Designing a minibinder against an Asp23/Gls24 family stress response protein

The target is an Asp23/Gls24 family envelope stress response protein from Micrococcales, and the binder is a small protein of 67 residues.

Target sequence: MSETSPAQTTPPLGSAPDAGSAPRDDQVDRVRRDVASALLAEPGVLRLEPTLATMVRAWSTAPAPDELVRVTTTGGTVDVAVHLAVQGEEARLVAHRARAAVRRLVVEHGHVPGSVEVSVLTVEPAQVPEAVG

Starting binder sequence: SKEIFKKFKEIYEKYKDKFFIFEDEISEEEIDEFLLRLLFKMNGDPEKFEEEVIKNPGAYVFIKNSN

Predicted structure:
Amino acid sequence: MSETSPAQTTPPLGSAPDAGSAPRDDQVDRVRRDVASALLAEPGVLRLEPTLATMVRAWSTAPAPDELVRVTTTGGTVDVAVHLAVQGEEARLVAHRARAAVRRLVVEHGHVPGSVEVSVLTVEPAQVPEAVG
Amino acid sequence: SKEIFKKFKEIYEKYKDKFFIFEDEISEEEIDEFLLRLLFKMNGDPEKFEEEVIKNPGAYVFIKNSN
């Protein structure tokens, strides 16, 4: 009866993620918050925008930025979807930089990145300062 | 609502090659979801959507890549 001994007596590694292990809920929440913060600091990102599910539920208070980031796990990988409003730069350029930044951040958290989806529906022109006077 | 979405899809099909930047293998379901978000953003107004598409080339981007 060897099927029960090794797997049941060895606890999951607590501090280091294993390759192929799904992240815990608190690790997912941390990724979500850090993605939101990193993207809002990126040049050309004006704001995060709601997912379709959030748009349908937008009858309550405005969601926090991390609630606008979708993080899911599939077979030990971390998938991220974000939606951006862009200002003062080309949407395609900002979208590619955002995707690269998200992938780096997932790796920095010790996870394997899966798909990273970035969409843009809004581009605003650069804000021109008014002349002093 | 189904008639309004059909009009949004017709506008997308009319302008997709010049004004939309969809990269990699984007499924029909993903395109429909993108268009539904646009429908909500435009308050279900297809004439406003068409005007905004023409005014804003390159503003509608969807990229998805797993590498």

Every structure and every effect on binding described here is computed, not measured in a laboratory.

The first variant carries two mutations on the binder's second helix, E33K and K41T. Together they are expected to reduce affinity. In the starting design, the binder's Glu33 rests against the target's Leu52, while its Lys41 packs against Leu121 and hydrogen-bonds to Thr122. Lys33 keeps only a marginal touch on Leu52, and Thr41 only grazes Met55 and Leu121. A likely reason is size: threonine is much shorter than lysine and loses the hydrogen bond to Thr122. The starting design remains the incumbent.

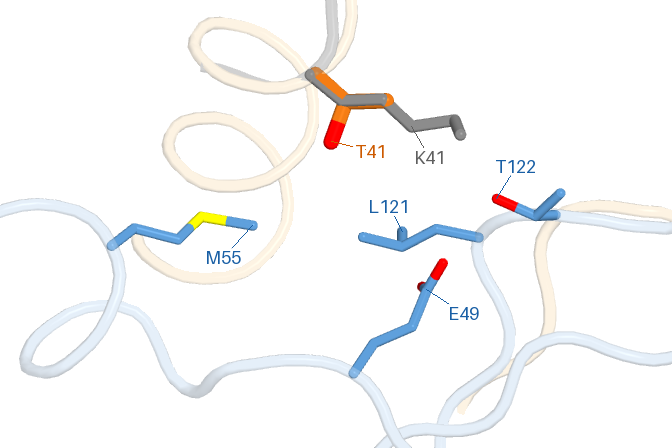
Close-up of K41T near the target's Glu49, Met55, Leu121 and Thr122, with the old side chain in gray, the new one in orange and the target's residues in blue. Here and below, any dashes link polar atoms that lie close in one sampled model; some don't hold up in repeat predictions, and the text doesn't count them.

Next come V61D and I63H, both on the binder's second strand. This variant is much less likely to bind, by the model. In the incumbent, Val61 packs against the target's Ala91, Arg92 and Val120, and Ile63 against Ala95, His96, Arg99 and Val118. Both also pair backbone to backbone with the target, at Val120 and Val118. With the mutations, the model no longer settles on a trustworthy placement, so there are no new contacts to read. The probable problem is polarity, since two greasy side chains give way to a charged one and a polar one. The incumbent stays.

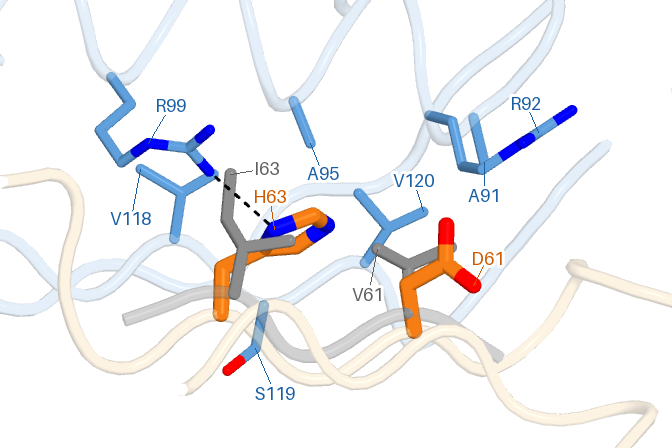
Close-up of I63H and V61D, with the target's Ala91, Arg92, Ala95, Arg99, Val118, Ser119 and Val120.

The third variant combines F34L on helix 2 with F62S on strand 2. It is expected to reduce affinity greatly. Before the change, the binder's Phe34 packs against the target's Ser119 and Leu121, and its Phe62 lies against Glu117. Afterwards the predicted placement is too uncertain to interpret. Both mutations remove an aromatic ring, so lost packing surface is a reasonable guess, though the pair doesn't show which loss matters more. The incumbent is unchanged.

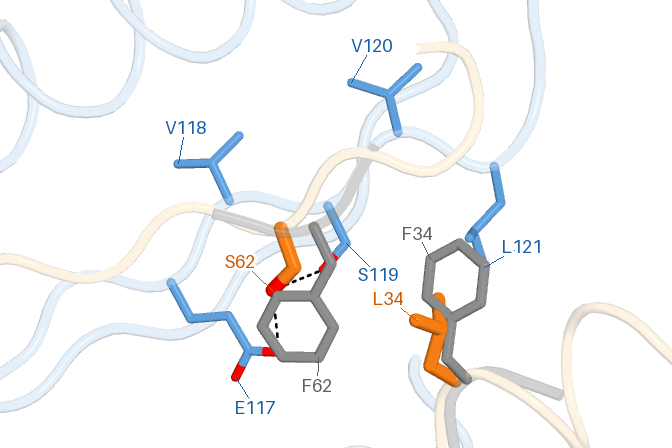
Close-up of F62S and F34L, with the target's Glu117, Val118, Ser119, Val120 and Leu121.

Position 62 returns in the next variant, now as F62K, alongside E30D on helix 2. The pair is expected to enhance affinity. Phe62 only packed against the target's Glu117; Lys62 still does so, and adds a salt bridge to Glu117 and a hydrogen bond to Ser119. Asp30 remains a negative charge near the negative Glu117, just as Glu30 was. Elsewhere, the binder's Arg37 trades hydrogen bonds to His83 and Ser119 for one to the backbone of Pro50, and Asn65 gains a backbone pairing with Val116. The plainest inference is that a positive side chain suits the spot beside Glu117, although E30D came along with it. Both mutations are carried forward in the new incumbent.

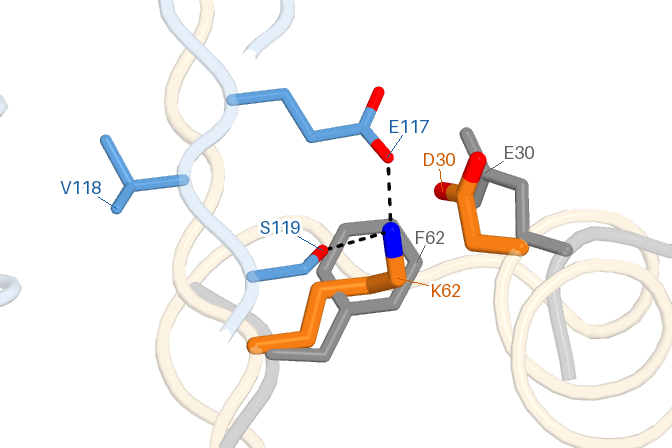
Close-up of F62K and E30D, with the target's Glu117, Val118 and Ser119.

Attention moves to the binder's first strand, with I21L and E23R. By the model, this variant is much less likely to bind. In the incumbent, Ile21 packs against the target's Arg92, while Glu23 forms a salt bridge with that arginine and a hydrogen bond to His96. Neither new side chain holds a steady contact. The nearby Asp24 also loses its salt bridge to Arg99, while Phe20, Asn65 and Asn67 pick up other contacts with the target's arginines. Charge offers a simple explanation: Arg23 would face a target arginine where a glutamate used to sit. The incumbent stands.

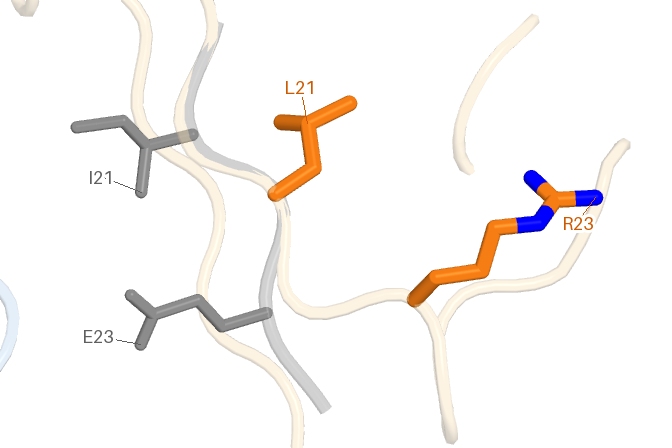
Close-up of E23R and I21L, with the old binder laid onto the new pose and no target residue close enough to be drawn.

Back on helix 2, the next variant carries E33V and R37D. Predicted affinity is about the same. Val33 loses steady contact with the target, where Glu33 had packed against Leu52 while sitting near the like-charged Glu117. Arg37, which packed against Met55, His83 and Leu121 and hydrogen-bonded to the backbone of Pro50, becomes an aspartate that touches Thr51 and His83 and hydrogen-bonds to the backbone of Leu52. One polar contact replaces another, which may be why little changes overall. With no clear gain, the incumbent is kept.

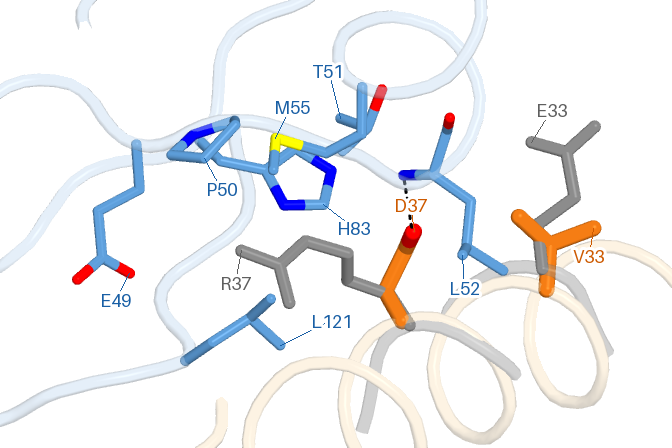
Close-up of R37D and E33V, with the target's Glu49, Pro50, Thr51, Leu52, Met55, His83 and Leu121.

Two methionines follow: L38M on helix 2 and V61M on strand 2. Together they are expected to reduce affinity greatly. Leu38 packs against the target's Leu121, and Met38 hardly reaches it. Met61, by contrast, keeps Val61's packing on Ala91, Arg92 and Val120, keeps the backbone pairing with Val120, and adds a contact with Ala95. The binder's Glu23 also loses its packing on Arg92, though not its charged contact. These modest shifts don't account for so large a drop. The incumbent remains in place.

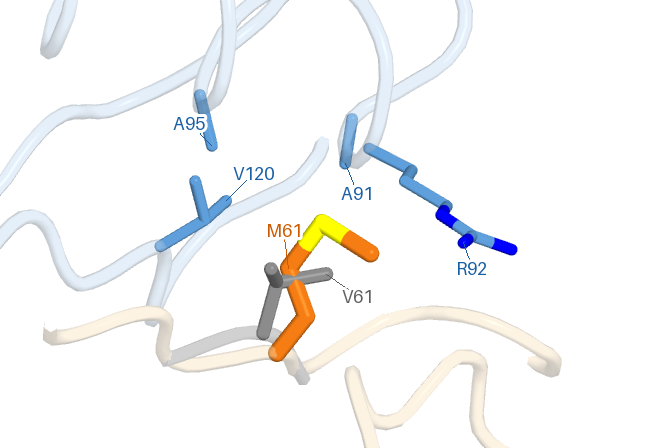
Close-up of V61M, with the target's Ala91, Arg92, Ala95 and Val120.

The next pair is L38H on helix 2 and I63L on strand 2. This variant is also far less likely to bind, by the model. The incumbent's Leu38 sits against the target's Leu121, and its Ile63 packs against Ala95, His96 and Arg99 while pairing through the backbone with Val118. No dependable placement emerges for the mutant, so its contacts can't be compared. Histidine is more polar than leucine and probably a poor partner for Leu121, but the effect of I63L can't be separated here. The incumbent carries on.

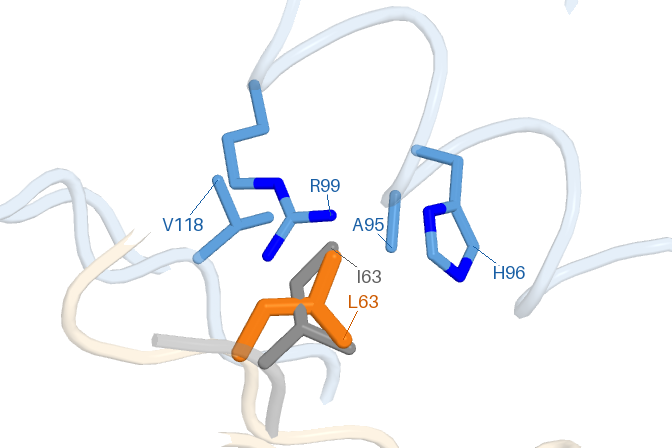
Close-up of I63L, with the target's Ala95, His96, Arg99 and Val118.

Neighboring helix 2 positions change in E33F and F34Q. The expected result is a large reduction in affinity. Phe33 actually packs more widely than Glu33 did, reaching the target's Thr51, Leu52 and Met55. Gln34 keeps Phe34's contact with Leu121 but loses the one with Ser119. Other losses include the binder's Asp24 salt bridge to Arg99 and Arg37's packing on Met55. Swapping an aromatic ring for a polar amide at position 34 is a plausible cause, and the extra bulk at 33 evidently doesn't make up for it. The incumbent is retained.

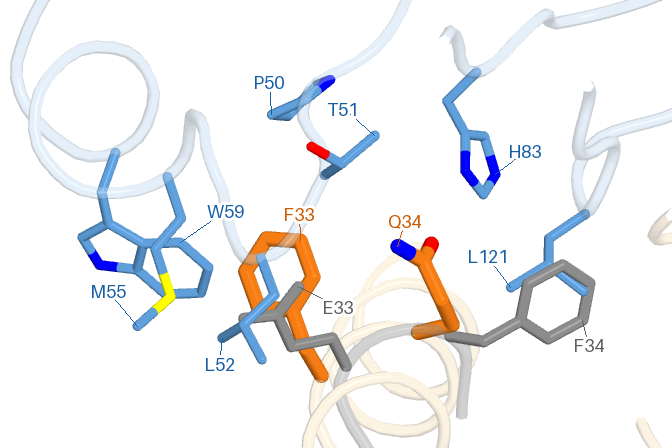
Close-up of F34Q and E33F, with the old binder laid onto the new pose and the target's Pro50, Thr51, Leu52, Met55, Trp59, His83 and Leu121.

Here E23R appears again, this time with I63L on strand 2. The variant is expected to bind much more weakly. Arg23 makes no steady contact in place of Glu23's salt bridge to the target's Arg92 and hydrogen bond to His96. Leu63 keeps the packing on Ala95 and His96 and the backbone pairing with Val118, but loses Arg99. Ile21 and Asp24 lose their contacts too, while Phe20 and Phe22 move onto Arg92. As before, like charges near Arg92 offer the simplest reading. The incumbent holds.

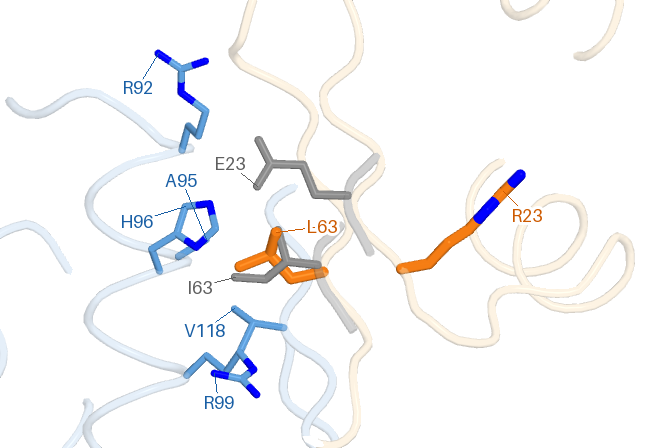
Close-up of I63L and E23R, with the target's Arg92, Ala95, His96, Arg99 and Val118.

The next variant moves a hydroxyl group from one ring to another, with F40Y on helix 2 and Y60F on strand 2. It is more likely to bind, by the model. Position 40 packs against the target's Leu52 and Met55 before and after, and position 60 against Leu121 before and after. Since the listed contacts are the same, they don't explain the improvement. Losing a polar hydroxyl beside Leu121 may help, but the two mutations weren't tested apart. Both join the incumbent.

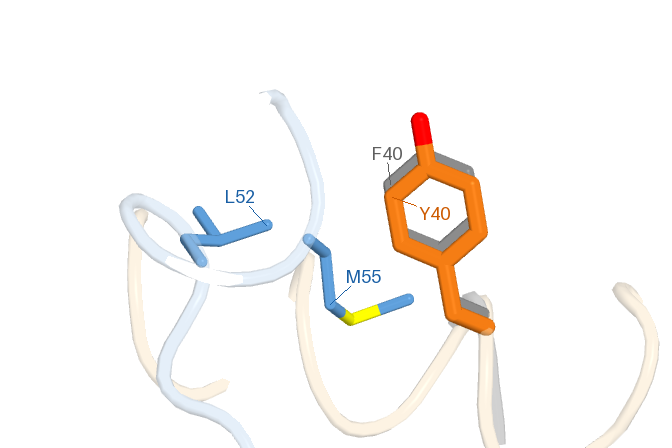
Close-up of F40Y, with the target's Leu52 and Met55.

F19H, in a loop, is paired with R37S on helix 2. This variant leaves predicted affinity roughly where it was. Neither Phe19 nor His19 has a steady contact with the target. Ser37 keeps Arg37's packing on Met55 but gives up His83, Leu121 and the hydrogen bond to the backbone of Pro50. Meanwhile, the binder's Lys41 gains a salt bridge to Glu49, though it also sits near the like-charged Arg47, and Lys64 gains one to Glu117. These new charge pairs may offset what the shorter serine gives up. The incumbent is not replaced.

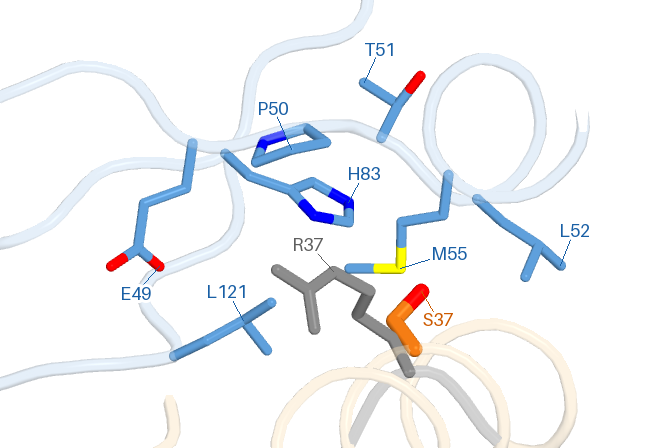
Close-up of R37S, with the target's Glu49, Pro50, Thr51, Leu52, Met55, His83 and Leu121.

Position 62 is tested again with K62V, together with S66Y in the loop that follows the strand. Affinity is expected to fall. Val62 still packs against the target's Glu117 and touches Ser119, but it can form neither Lys62's salt bridge nor its hydrogen bond. Tyr66 loses the contact that Ser66 had with Ser115. Arg37 regains hydrogen bonds to His83 and Ser119, evidently without restoring the balance. The loss of a positive charge beside Glu117 fits the result, with S66Y as a possible contributor. The incumbent stays as it is.

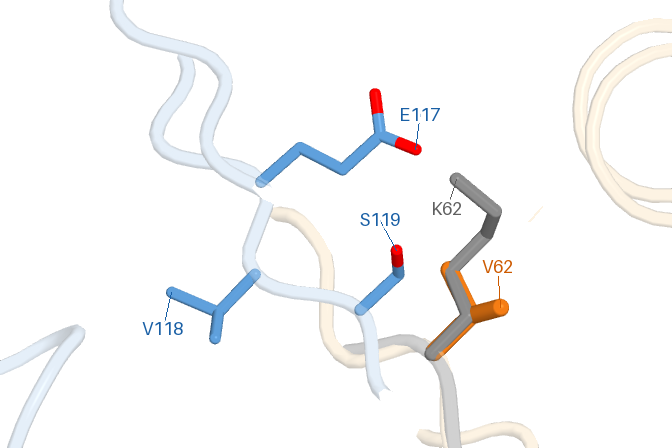
Close-up of K62V, with the target's Glu117, Val118 and Ser119.

R37M on helix 2 now meets F60S on strand 2. By the model, binding becomes much less likely. Met37 packs broadly, against the target's Thr51, Leu52, Met55, His83 and Leu121, though it lacks Arg37's hydrogen bond. Ser60 loses Phe60's packing on Leu121 and merely brushes Val120. The small, polar serine is the more likely culprit, because it removes an aromatic ring from a greasy contact. The incumbent survives.

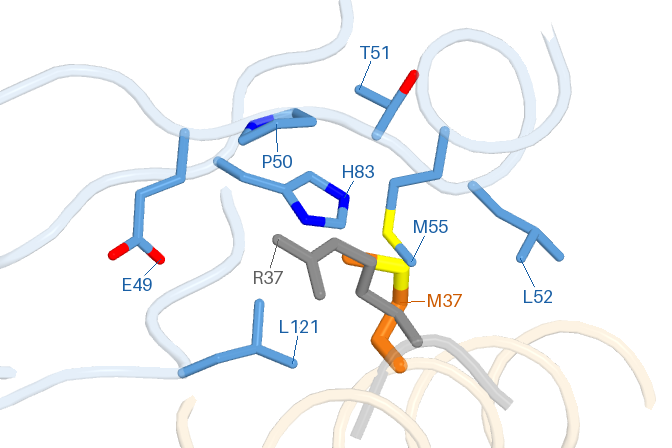
Close-up of R37M, with the target's Glu49, Pro50, Thr51, Leu52, Met55, His83 and Leu121.

The following variant shortens one side chain and enlarges another: K41A on helix 2 and A59L in the loop before strand 2. It is expected to reduce affinity greatly. Ala41 loses Lys41's hydrogen bond to the target's Thr122 and has no steady contact of its own. Leu59 keeps Ala59's packing on Val123 and extends to Thr122. The added contact clearly doesn't compensate, and the loss of lysine's reach and charge is one plausible reason. The incumbent continues.

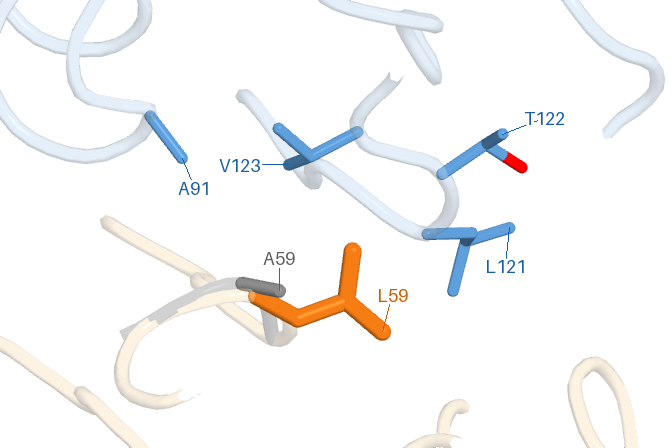
Close-up of A59L, with the target's Ala91, Leu121, Thr122 and Val123.

R37S comes back, now joined by D24G in the loop after strand 1. The pair is expected to enhance affinity. Gly24 gives up Asp24's salt bridge to the target's Arg99, and Ser37 again keeps only the packing on Met55. In return, Lys41 forms a salt bridge with Glu49, despite the nearby Arg47, and Tyr40 reaches Val56. The new salt bridge may help, but it also appeared when R37S was paired with F19H, with no clear benefit. The contacts therefore leave the gain partly unexplained. Both mutations enter the incumbent.

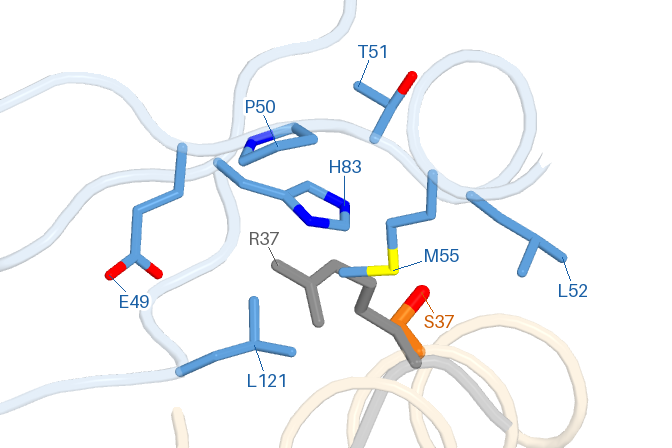
Close-up of R37S, with the target's Glu49, Pro50, Thr51, Leu52, Met55, His83 and Leu121.

Two mild substitutions come next, L38M on helix 2 and I63V on strand 2. Predicted affinity barely moves. Met38 keeps Leu38's packing on the target's Leu121. Val63 keeps Ile63's contact with His96 and its backbone pairing with Val118, but loses Ala95. All the side chains involved are hydrophobic, which probably explains the tolerance. The result also hints that V61M did more harm than L38M in their earlier pairing, although the incumbent has changed since then. It doesn't change now.

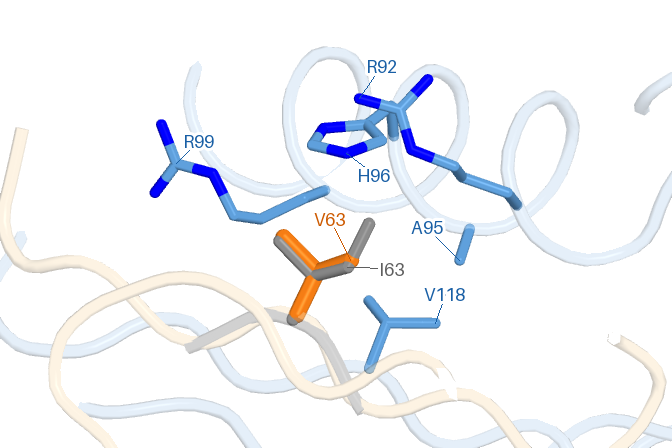
Close-up of I63V, with the target's Arg92, Ala95, His96, Arg99 and Val118.

E23S on strand 1 is combined with F34L on helix 2. The variant is less likely to bind, by the model. Ser23 loses Glu23's salt bridge to the target's Arg92 and has only a faint contact with His96. Leu34 still packs against Leu121 but no longer against Ser119. New contacts from Lys64 to Ser115 and from Asn65 to Arg99 don't close the gap. Loss of the negative charge at 23 and of the ring at 34 could each contribute. The incumbent is kept.

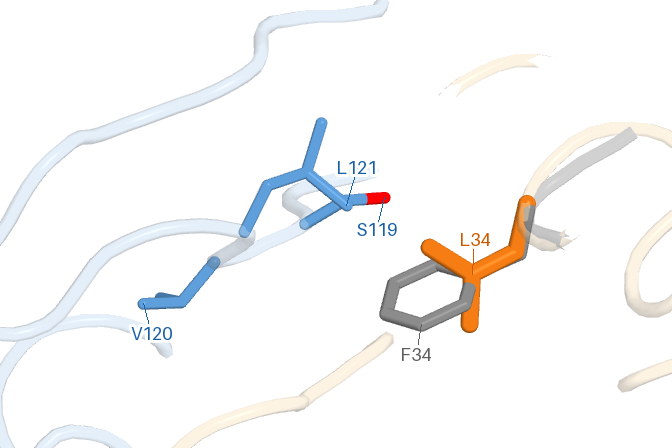
Close-up of F34L, with the target's Ser119, Val120 and Leu121.

I21Q on strand 1 and K64Y on strand 2 form another pair. Together they are expected to weaken binding severely. Gln21 still packs against the target's Arg92, and Tyr64 keeps Lys64's contact with Glu117 while adding Ser115. However, Asn65 and Asn67 both lose backbone hydrogen bonds to Arg99. Replacing greasy isoleucine with polar glutamine may hurt, as may losing a positive charge near Glu117, but the contacts don't settle which matters. The incumbent is left standing.

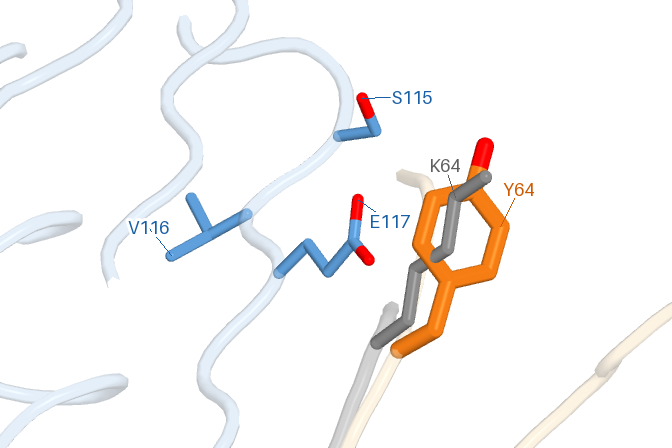
Close-up of K64Y, with the target's Ser115, Val116 and Glu117.

That was the last variant, so the best design is the incumbent that carries D24G, E30D, R37S, F40Y, Y60F and F62K. It is predicted to bind far better than the starting design.

Final binder sequence: SKEIFKKFKEIYEKYKDKFFIFEGEISEEDIDEFLLSLLYKMNGDPEKFEEEVIKNPGAFVKIKNSN

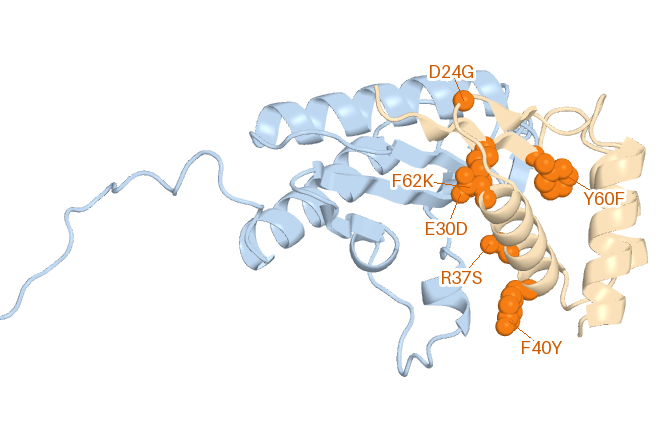
The whole final complex, with the target in pale blue, the binder in pale orange and the side chains that differ from the start as orange spheres.

What does this target seem to want from a binder? The predictions favor a second strand that pairs with the target's own strand around Val118 and Val120, with compact hydrophobic side chains at 61 and 63. Valine is tolerated at 63, while leucine there appears only in variants that fare far worse. Position 62, next to Glu117, favors lysine; serine and valine both come with losses, though never alone.

On helix 2, the predictions favor an aromatic ring at 34 and a hydrophobic side chain at 38, both against Leu121. Phenylalanine at 60 serves the same greasy patch. Lysine looks worth keeping at 41, where threonine and alanine both accompany weaker predicted binding. Position 37 is more forgiving: aspartate and serine are both tolerated, so the original arginine seems dispensable.

On strand 1, glutamate at 23 suits Arg92, and both arginine and serine there go with poorer predictions. What to avoid, then, is positive charge facing Arg92, polar side chains in the greasy contacts, and the assumption that more packing is always better: phenylalanine at 33 and leucine at 59 both add contacts in variants predicted to bind far worse. Because the mutations came in pairs, these are leanings to test one at a time, not settled rules.